Designing a nanobody against an HxlR family regulator

How does a binder grip a surface crowded with charge? This site, on a DNA-binding HxlR family transcriptional regulator from Actinomycetes, mixes many glutamates with several arginines and a few nonpolar side chains. Covering charged groups strips away their water, a cost that new interactions must repay.

Target sequence: MRAQTEKAVREWQHTCAAEIAATVLAGAWKPVIMHELREAGVLRFRELARRTGGLSERGLTRQLRELEEDGLVARQVYPQVPPKVEYRLTEVGEEAQEVLDVMARWGRGYAARFGPGEPS

Starting nanobody: EVQLVESGGGVVQPGGSLRLSCAASGFSVGSSAMYWYRQAAGIERELIASIFSNGKTLYVDSVKGRFTISRDNSENTMYLQMNSLRAEDTGLYYCAADLMRPGTASADWYWGQGTLVTVSS

Computed backbone of the complex, before any changes:
Amino acid sequence: MRAQTEKAVREWQHTCAAEIAATVLAGAWKPVIMHELREAGVLRFRELARRTGGLSERGLTRQLRELEEDGLVARQVYPQVPPKVEYRLTEVGEEAQEVLDVMARWGRGYAARFGPGEPS
Amino acid sequence: EVQLVESGGGVVQPGGSLRLSCAASGFSVGSSAMYWYRQAAGIERELIASIFSNGKTLYVDSVKGRFTISRDNSENTMYLQMNSLRAEDTGLYYCAADLMRPGTASADWYWGQGTLVTVSS
């Protein structure tokens, strides 16, 4: 676990368990990365980079490291030359999809209420 | 001791069907993420299907609609039903399990030995 995740897990009974979820899923790109992994089943770094084109490679590396540290994404290295590296959702990462689906549904409703583009 | 043993491979004609089994011991198939991988000659091992403890399944595009992953908790066995088989489905099929370590966000990977599927006329 990341340090901030570990702190949230240790302290949640004095605040709110939703703080753990907010900490684990924080950032604009974690939901996108997890969505792409769910859709494809497994992706290599270059494939993820193409699917997250608005995120730099350094940024993608950081997001994947955070997701791996918090147990949502597994990084698998195959011992060959050159090494094959793949990413996929873990059991915990798949469980989090229900949370992301609810967040997306709520977010679409928010955008419909406050966003541009009401039908004329 | 964690063990995974695949069976059900064989030779089949294009358009045919096979059902692979992965008998597990040392853990419950119902409590873990489990996977099917395949490896064709000269090609790296590839994930083709996943089943999670909540019952959700994921498939790669090349097998969607043709393959179905499932499990039977009473038999402690995972299955892969393969329909409409094609020559490109020929390969060694492995089951795998992702067992989370207690008290950490880490997991241990376990692989079976593989079962051979040959699709030829």
């Amino acid at each position: 676990m990341r340090a901030q995740t570990e702190k949230a897990v240790r302290e949640w009974q004095h605040t709110c368990a939703a703080e753990i979820a907010a900490t684990v899923l924080a950032g604009a790109w974690k939901p996108v990365i997890m969505h792409e992994l769910r859709e494809a089943g497994v992706l290599r770094f270059r494939e993820l980079a193409r699917r997250t084109g608005g995120l730099s490679e350094r940024g993608l590396t950081r997001q994947l490291r955070e997701l791996e540290e918090d147990g949502l994404v597994a990084r698998q290295v195959y011992p060959q030359v050159p090494p094959k590296v793949e990413y996929r959702l873990t059991e915990v990462g798949e469980e989090a999809q229900e949370v992301l689906d609810v967040m997306a549904r709520w977010g679409r409703g928010y955008a419909a209420r406050f966003g541009p583009g009401e039908p004329s | 001791e964690v063990q995974l043993v695949e069976s059900g491979g064989g030779v089949v004609q294009p358009g045919g069907s096979l059902r692979l089994s992965c008998a597990a011991s040392g853990f419950s198939v119902g409590s873990s993420a489990m996977y099917w991988y395949r490896q064709a000659a000269g090609i790296e091992r590839e994930l083709i299907a996943s089943i999670f403890s909540n019952g959700k399944t994921l498939y790669v595009d090349s097998v969607k609609g043709r393959f179905t992953i499932s499990r039977d908790n009473s038999e402690n066995t995972m299955y892969l039903q393969m329909n409409s088989l094609r020559a490109e489905d020929t390969g060694l099929y492995y089951c795998a399990a992702d067992l989370m370590r207690p008290g950490t966000a880490s997991a241990d990977w376990y692989w079976g030995q593989g079962t051979l599927v040959t699709v030829s006329s």

All structures and binding changes here come from computer prediction, with nothing measured in the lab. Numbering runs sequentially along each chain rather than following an antibody scheme. Each round makes substitutions in the parent, the best binder so far.

Q: Should the Y35F, S53D variant be expected to bind worse than the starting design?

A: Yes, it is predicted to bind worse. The binder loses a hydroxyl in CDR1 and gains a negative charge in CDR2. Neither design is placed reliably on the target, so contacts cannot explain the difference. The starting design remains the parent.

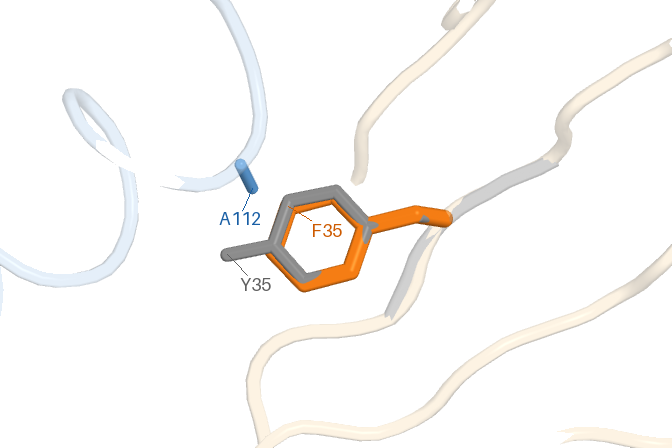
Y35F with the old binder laid onto the new pose, showing the old side chain in gray, the new in orange and target Ala112 in blue. Dashes in these pictures mark polar contacts in a single prediction; a bond that most other predictions lack is treated as absent in the text.

Q: True or false: A107Y would cost the binder some predicted binding.

A: False; it gains predicted binding. The binder now has a credible docked position, with its new CDR3 tyrosine against target Gly71 and Thr90. Glycine leaves backbone exposed, which a broad ring can plausibly cover better than alanine. A107Y is carried forward.

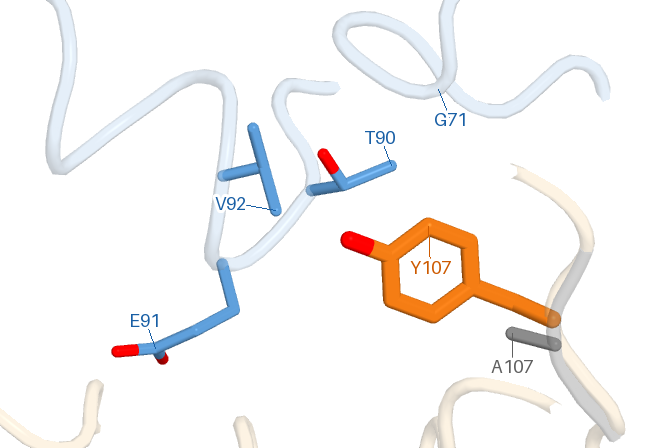
A107Y with target Gly71, Thr90, Glu91 and Val92.

Q: Does A33R hurt or help modelled binding?

A: It hurts greatly in the model. Binder Ala33, in CDR1, only grazes target Glu91. Arginine might seem a good partner for that acid, but the docking becomes uncertain, perhaps for lack of room. The parent stays.

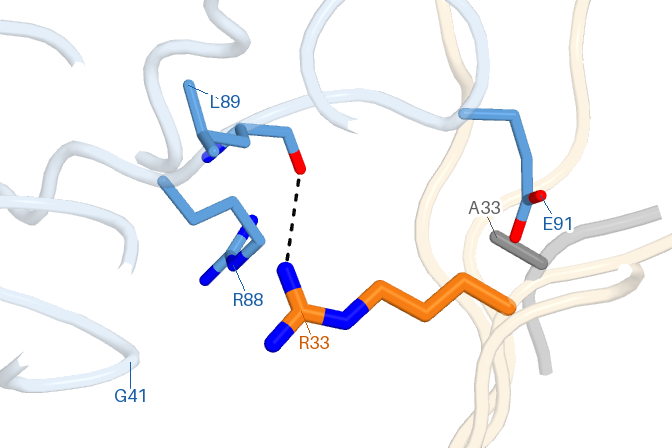
A33R with target Gly41, Arg88, Leu89 and Glu91.

Q: Do N54H and A105L improve complementarity at the interface?

A: No, predicted binding worsens sharply. In the parent, Asn54 in CDR2 brushes target Glu91 and Glu94, while Ala105 in CDR3 rests against target Met1 and Asp70. Enlarging both leaves no dependable complex, though neither can be blamed alone. Both are dropped.

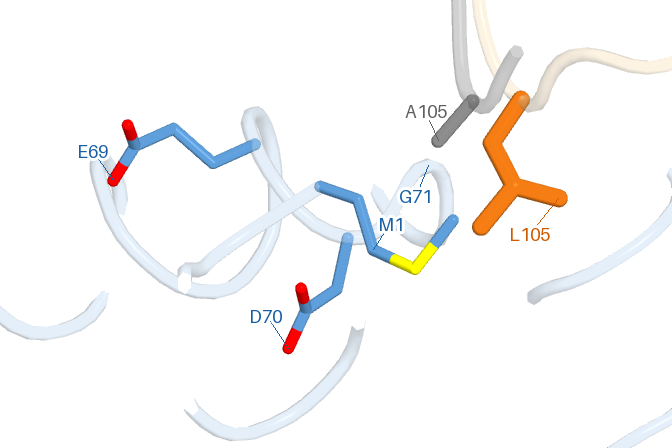
A105L with target Met1, Glu69, Asp70 and Gly71.

Q: In choosing what to keep, should we expect Y35E to bind worse than the parent?

A: Yes, the prediction is worse, and the parent stands. Binder Tyr35 lies against target Arg88. Glutamate offers an opposite charge yet yields no settled placement, suggesting that tyrosine's reach and shape matter more here.

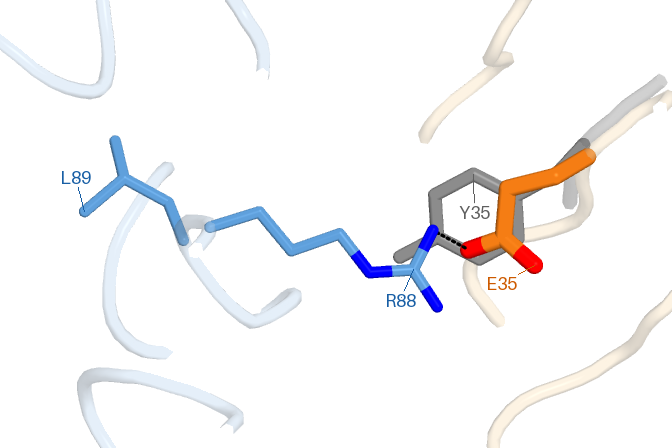
Y35E with target Arg88 and Leu89.

Q: True or false: A105H would weaken predicted binding.

A: True, much predicted binding is lost, so alanine stays. Its methyl group fits against target Met1 and Asp70, whereas the histidine variant cannot be positioned reliably. This single substitution points to tight space beside CDR3.

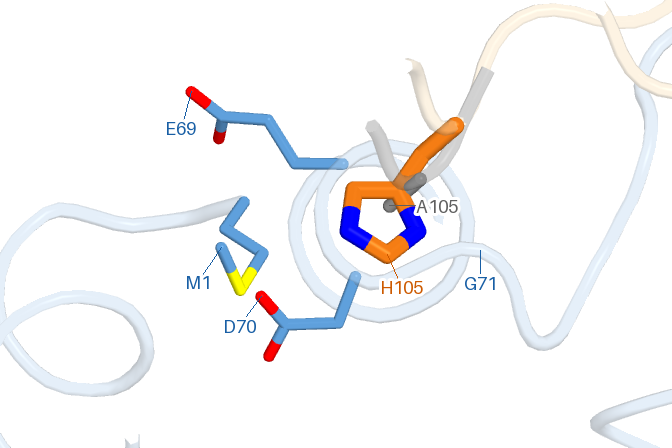
A105H with target Met1, Glu69, Asp70 and Gly71.

Q: Say whether S32G, A33D and Y35F together hurt or help computed binding.

A: They hurt computed binding severely and are discarded. The parent's Ser32 and Ala33 skim target Glu91, and its Tyr35 meets target Arg88. The variant has no clear docking. Repulsion between the new aspartate and target Glu91 is possible, as are effects of a looser CDR1 or the missing tyrosine hydroxyl.

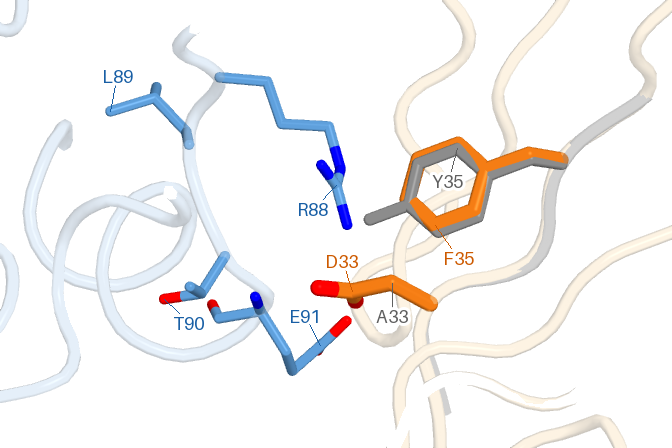
A33D and Y35F laid onto the parent's pose, with target Arg88 through Glu91.

Q: Do A33H, A105M and W109Q improve the fit to the target?

A: No, modelled binding is far worse, and the parent is kept. Two small binder residues grow, while CDR3 loses Trp109, which leans on target Gln76 and Arg88. No trustworthy complex emerges, and the effects cannot be separated.

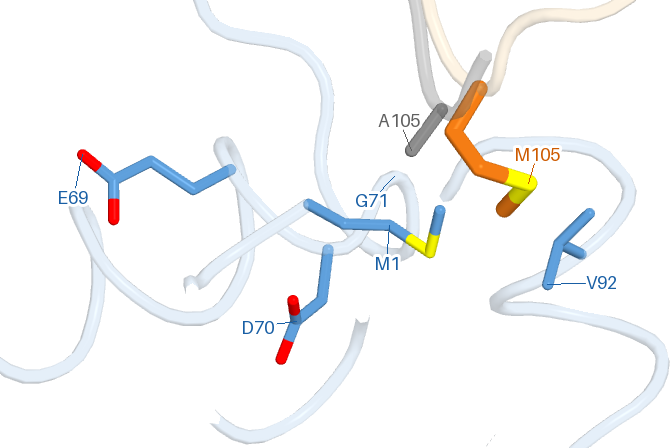
A105M laid onto the parent's pose, with target Met1, Asp70, Gly71 and Val92.

Q: Is the F52Y, S53I, D98E variant expected to bind worse than the parent?

A: Yes, it is predicted to be far worse and is set aside. In the parent, Phe52 lies along target Glu91 and Glu94, Ser53 hydrogen-bonds to that Glu91, and Asp98 in CDR3 forms a salt bridge with target Arg88. The variant's placement is uncertain. Isoleucine's lack of a hydroxyl is one possible cause.

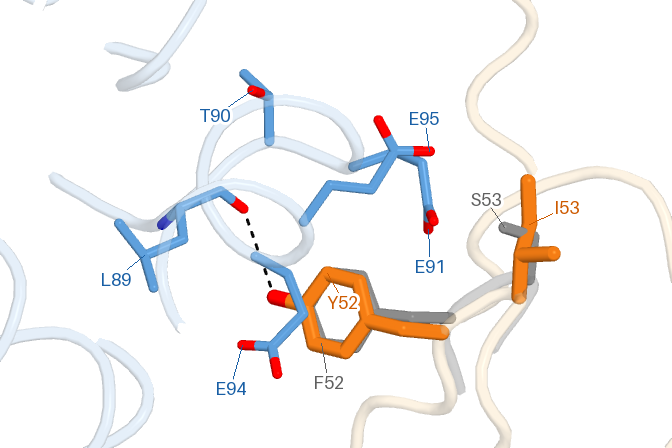
F52Y and S53I with target Thr90, Glu91, Glu94 and Glu95.

Q: True or false: L58K, S106I and W109L would cost the binder predicted binding.

A: False; predicted binding rises greatly. In CDR2, Leu58 hardly reaches target Arg38 and Gly41, whereas Lys58 forms a salt bridge with target Glu94. In CDR3, Ser106 has no steady partner, but Ile106 meets target Glu68. Binder Leu109 keeps contact with target Gln76 and gives up Arg88. Binder Lys56 and Ala105 also lose their packing against target Glu94 and Met1, respectively. The new contacts may outweigh these losses, but credit belongs to the set, which is carried forward.

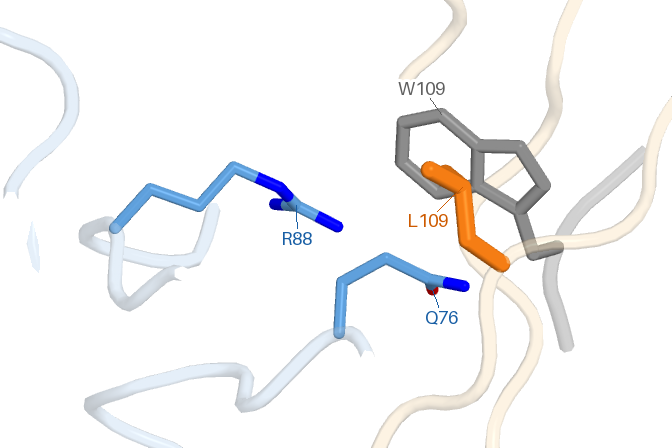
W109L with target Gln76 and Arg88.

Q: Say whether F52I hurts or helps modelled binding.

A: It hurts badly in the model, so binder Phe52 stays. Isoleucine is also hydrophobic, yet gives no convincing docking. The flat ring probably covers target Glu91 and Glu94 in a way a branched chain cannot.

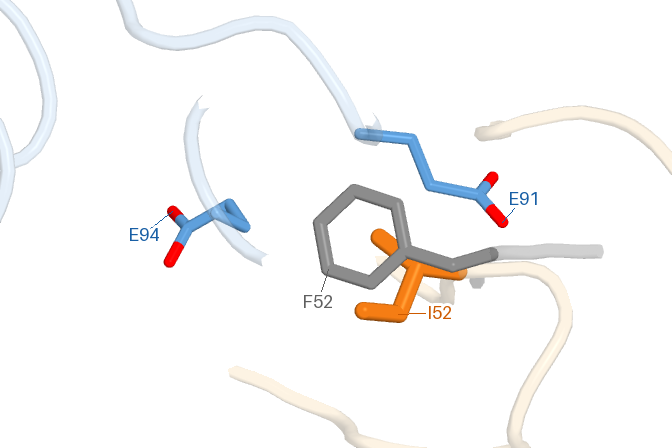
F52I with target Glu91 and Glu94.

Q: Does D98Q improve complementarity with the target?

A: No, predicted binding worsens. Binder Gln98 touches target Thr90 and hydrogen-bonds to the backbone of target Glu91, but the salt bridge to target Arg88 is gone. The neutral contacts apparently fail to replace it, and aspartate is retained.

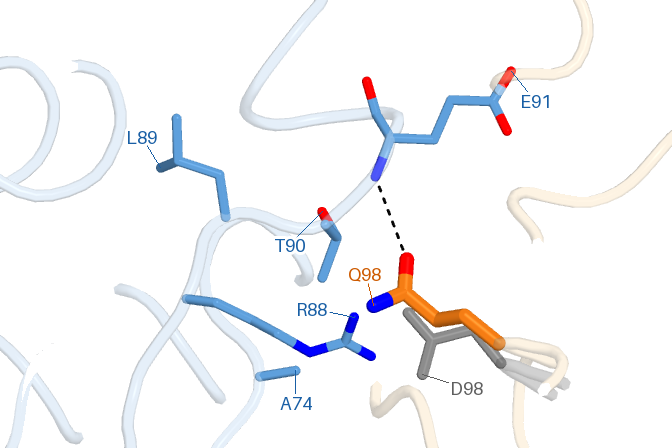
D98Q with target Ala74, Arg88, Thr90 and Glu91.

Q: Should we expect Y35L, F52Y and L109W to leave binding weaker than the parent's?

A: Yes, far weaker by prediction, so none is kept. Binder Tyr35 by now hydrogen-bonds to target Arg88 as well as lying against it, a bond leucine cannot make. The other substitutions add a hydroxyl near target Glu91 and Glu94 and restore bulk near target Gln76. The docking becomes unreliable, and any of them could contribute.

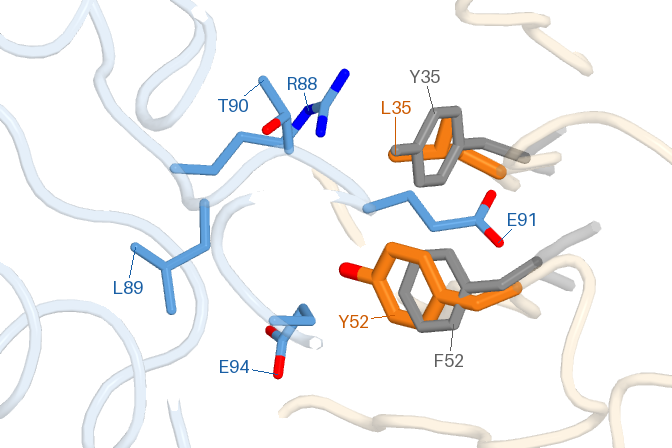
F52Y and Y35L with target Arg88, Glu91 and Glu94.

Q: True or false: F52K, S53M and L109D would reduce computed binding.

A: True, the computed loss is large, and the parent stands. The binder gives up the ring and hydroxyl facing target Glu91, plus the leucine beside target Gln76. Even with lysine on offer to the target's acids, no well-defined complex results.

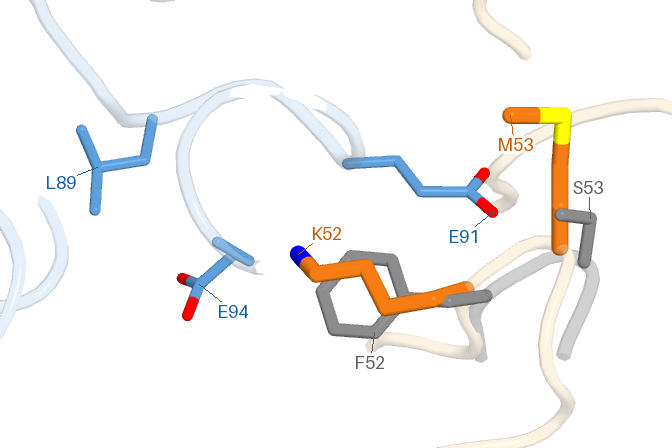
F52K and S53M laid onto the parent's pose, with target Leu89, Glu91 and Glu94.

Q: Does A105K hurt or help predicted binding?

A: It hurts predicted binding greatly and is dropped. Binder Ala105 touches target Asp70, so a positive charge looks attractive, but the variant finds no secure position. As with histidine, size is the likely obstacle.

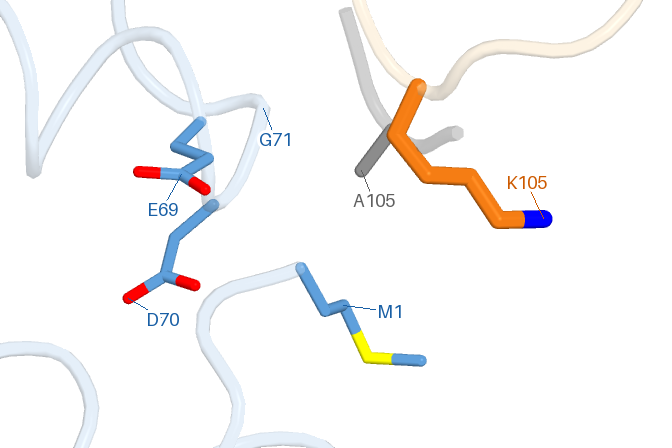
A105K with target Met1, Glu69, Asp70 and Gly71.

Q: Do F52W and S53D make the surfaces more complementary?

A: No, modelled binding falls steeply, and the parent stays. A larger ring and an acid replace the binder residues that engage target Glu91, leaving the arrangement unresolved. Crowding and charge repulsion are both plausible.

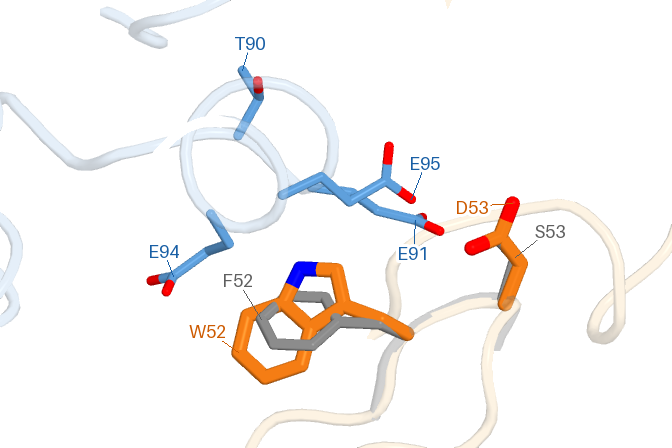
F52W and S53D laid onto the parent's pose, with target Thr90, Glu91, Glu94 and Glu95.

Q: Is the M100R, L109I variant expected to bind worse than the parent?

A: No, it is predicted to bind far better and becomes the parent. Binder position 100, in CDR3, has no lasting target contact before or after, while position 109 shifts from target Gln76 to Ala74. Binder Ala33 and Ala105 settle against target Glu91 and Met1, respectively, and framework Tyr37 gains a hydrogen bond to target Arg88. Binder Glu44 and Arg45 lose contacts with target Lys84, as does binder Trp111 with target Tyr78. This suggests the nanobody reseats itself, though neither substitution is tested alone.

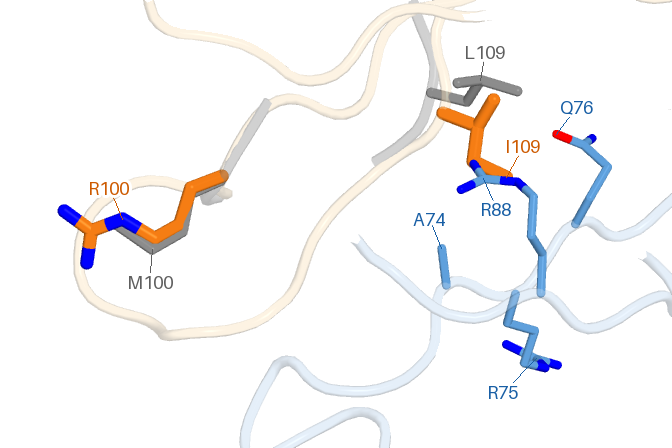
L109I and M100R with target Ala74, Arg75, Gln76 and Arg88.

Q: True or false: S53N, K58N and A105W would sacrifice predicted binding.

A: True, predicted binding drops heavily, and the set is rejected. It replaces the serine bonded to target Glu91, removes the charge paired with target Glu94, and puts a bulky ring where alanine meets target Met1 and Asp70. With no reliable complex, the share of each is unknown.

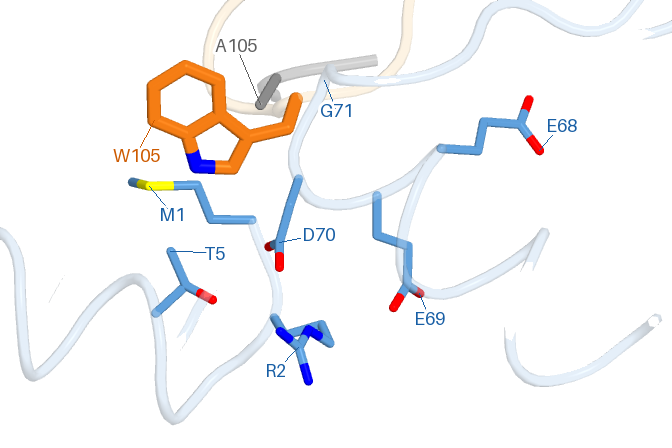
A105W laid onto the parent's pose, with target Met1, Arg2, Glu68 and Asp70.

The best design carries L58K, M100R, S106I, A107Y and W109I. Its interface is modelled with confidence, and it is predicted to bind far better than the start.

Final sequence: EVQLVESGGGVVQPGGSLRLSCAASGFSVGSSAMYWYRQAAGIERELIASIFSNGKTKYVDSVKGRFTISRDNSENTMYLQMNSLRAEDTGLYYCAADLRRPGTAIYDIYWGQGTLVTVSS

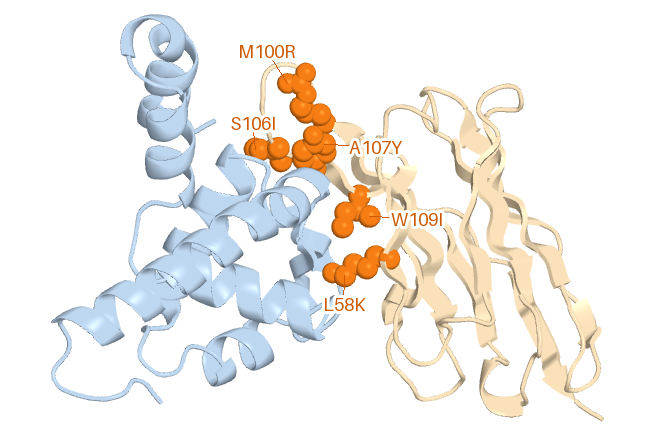
The final complex, with the target pale blue, the binder pale orange and side chains that differ from the start as orange spheres.

The predictions favor a binder built around target Arg88, Glu91 and Glu94. Target Arg88 takes a salt bridge from binder Asp98 and hydrogen bonds from binder Tyr35 and Tyr37. The target's acidic helix suits a phenyl ring at binder position 52, a small hydrogen-bonding residue at 53, and lysines at 56 and 58, which pair with target Glu98 and Glu94, respectively.

In CDR3, the models favor tyrosine at 107 against target Gly71, Thr90 and Val92, the only gain traced to a single substitution. Isoleucines at 106 and 109, lysine at 58 and arginine at 100 are supported only in combination.

The predictions argue against enlarging binder Ala33 or Ala105, replacing binder Tyr35 or Phe52, or neutralizing binder Asp98. Every variant that changes binder Ser53 also fares worse, though always alongside other substitutions. Even on this highly charged surface, an opposite charge appears useful only where the side chain carrying it fits.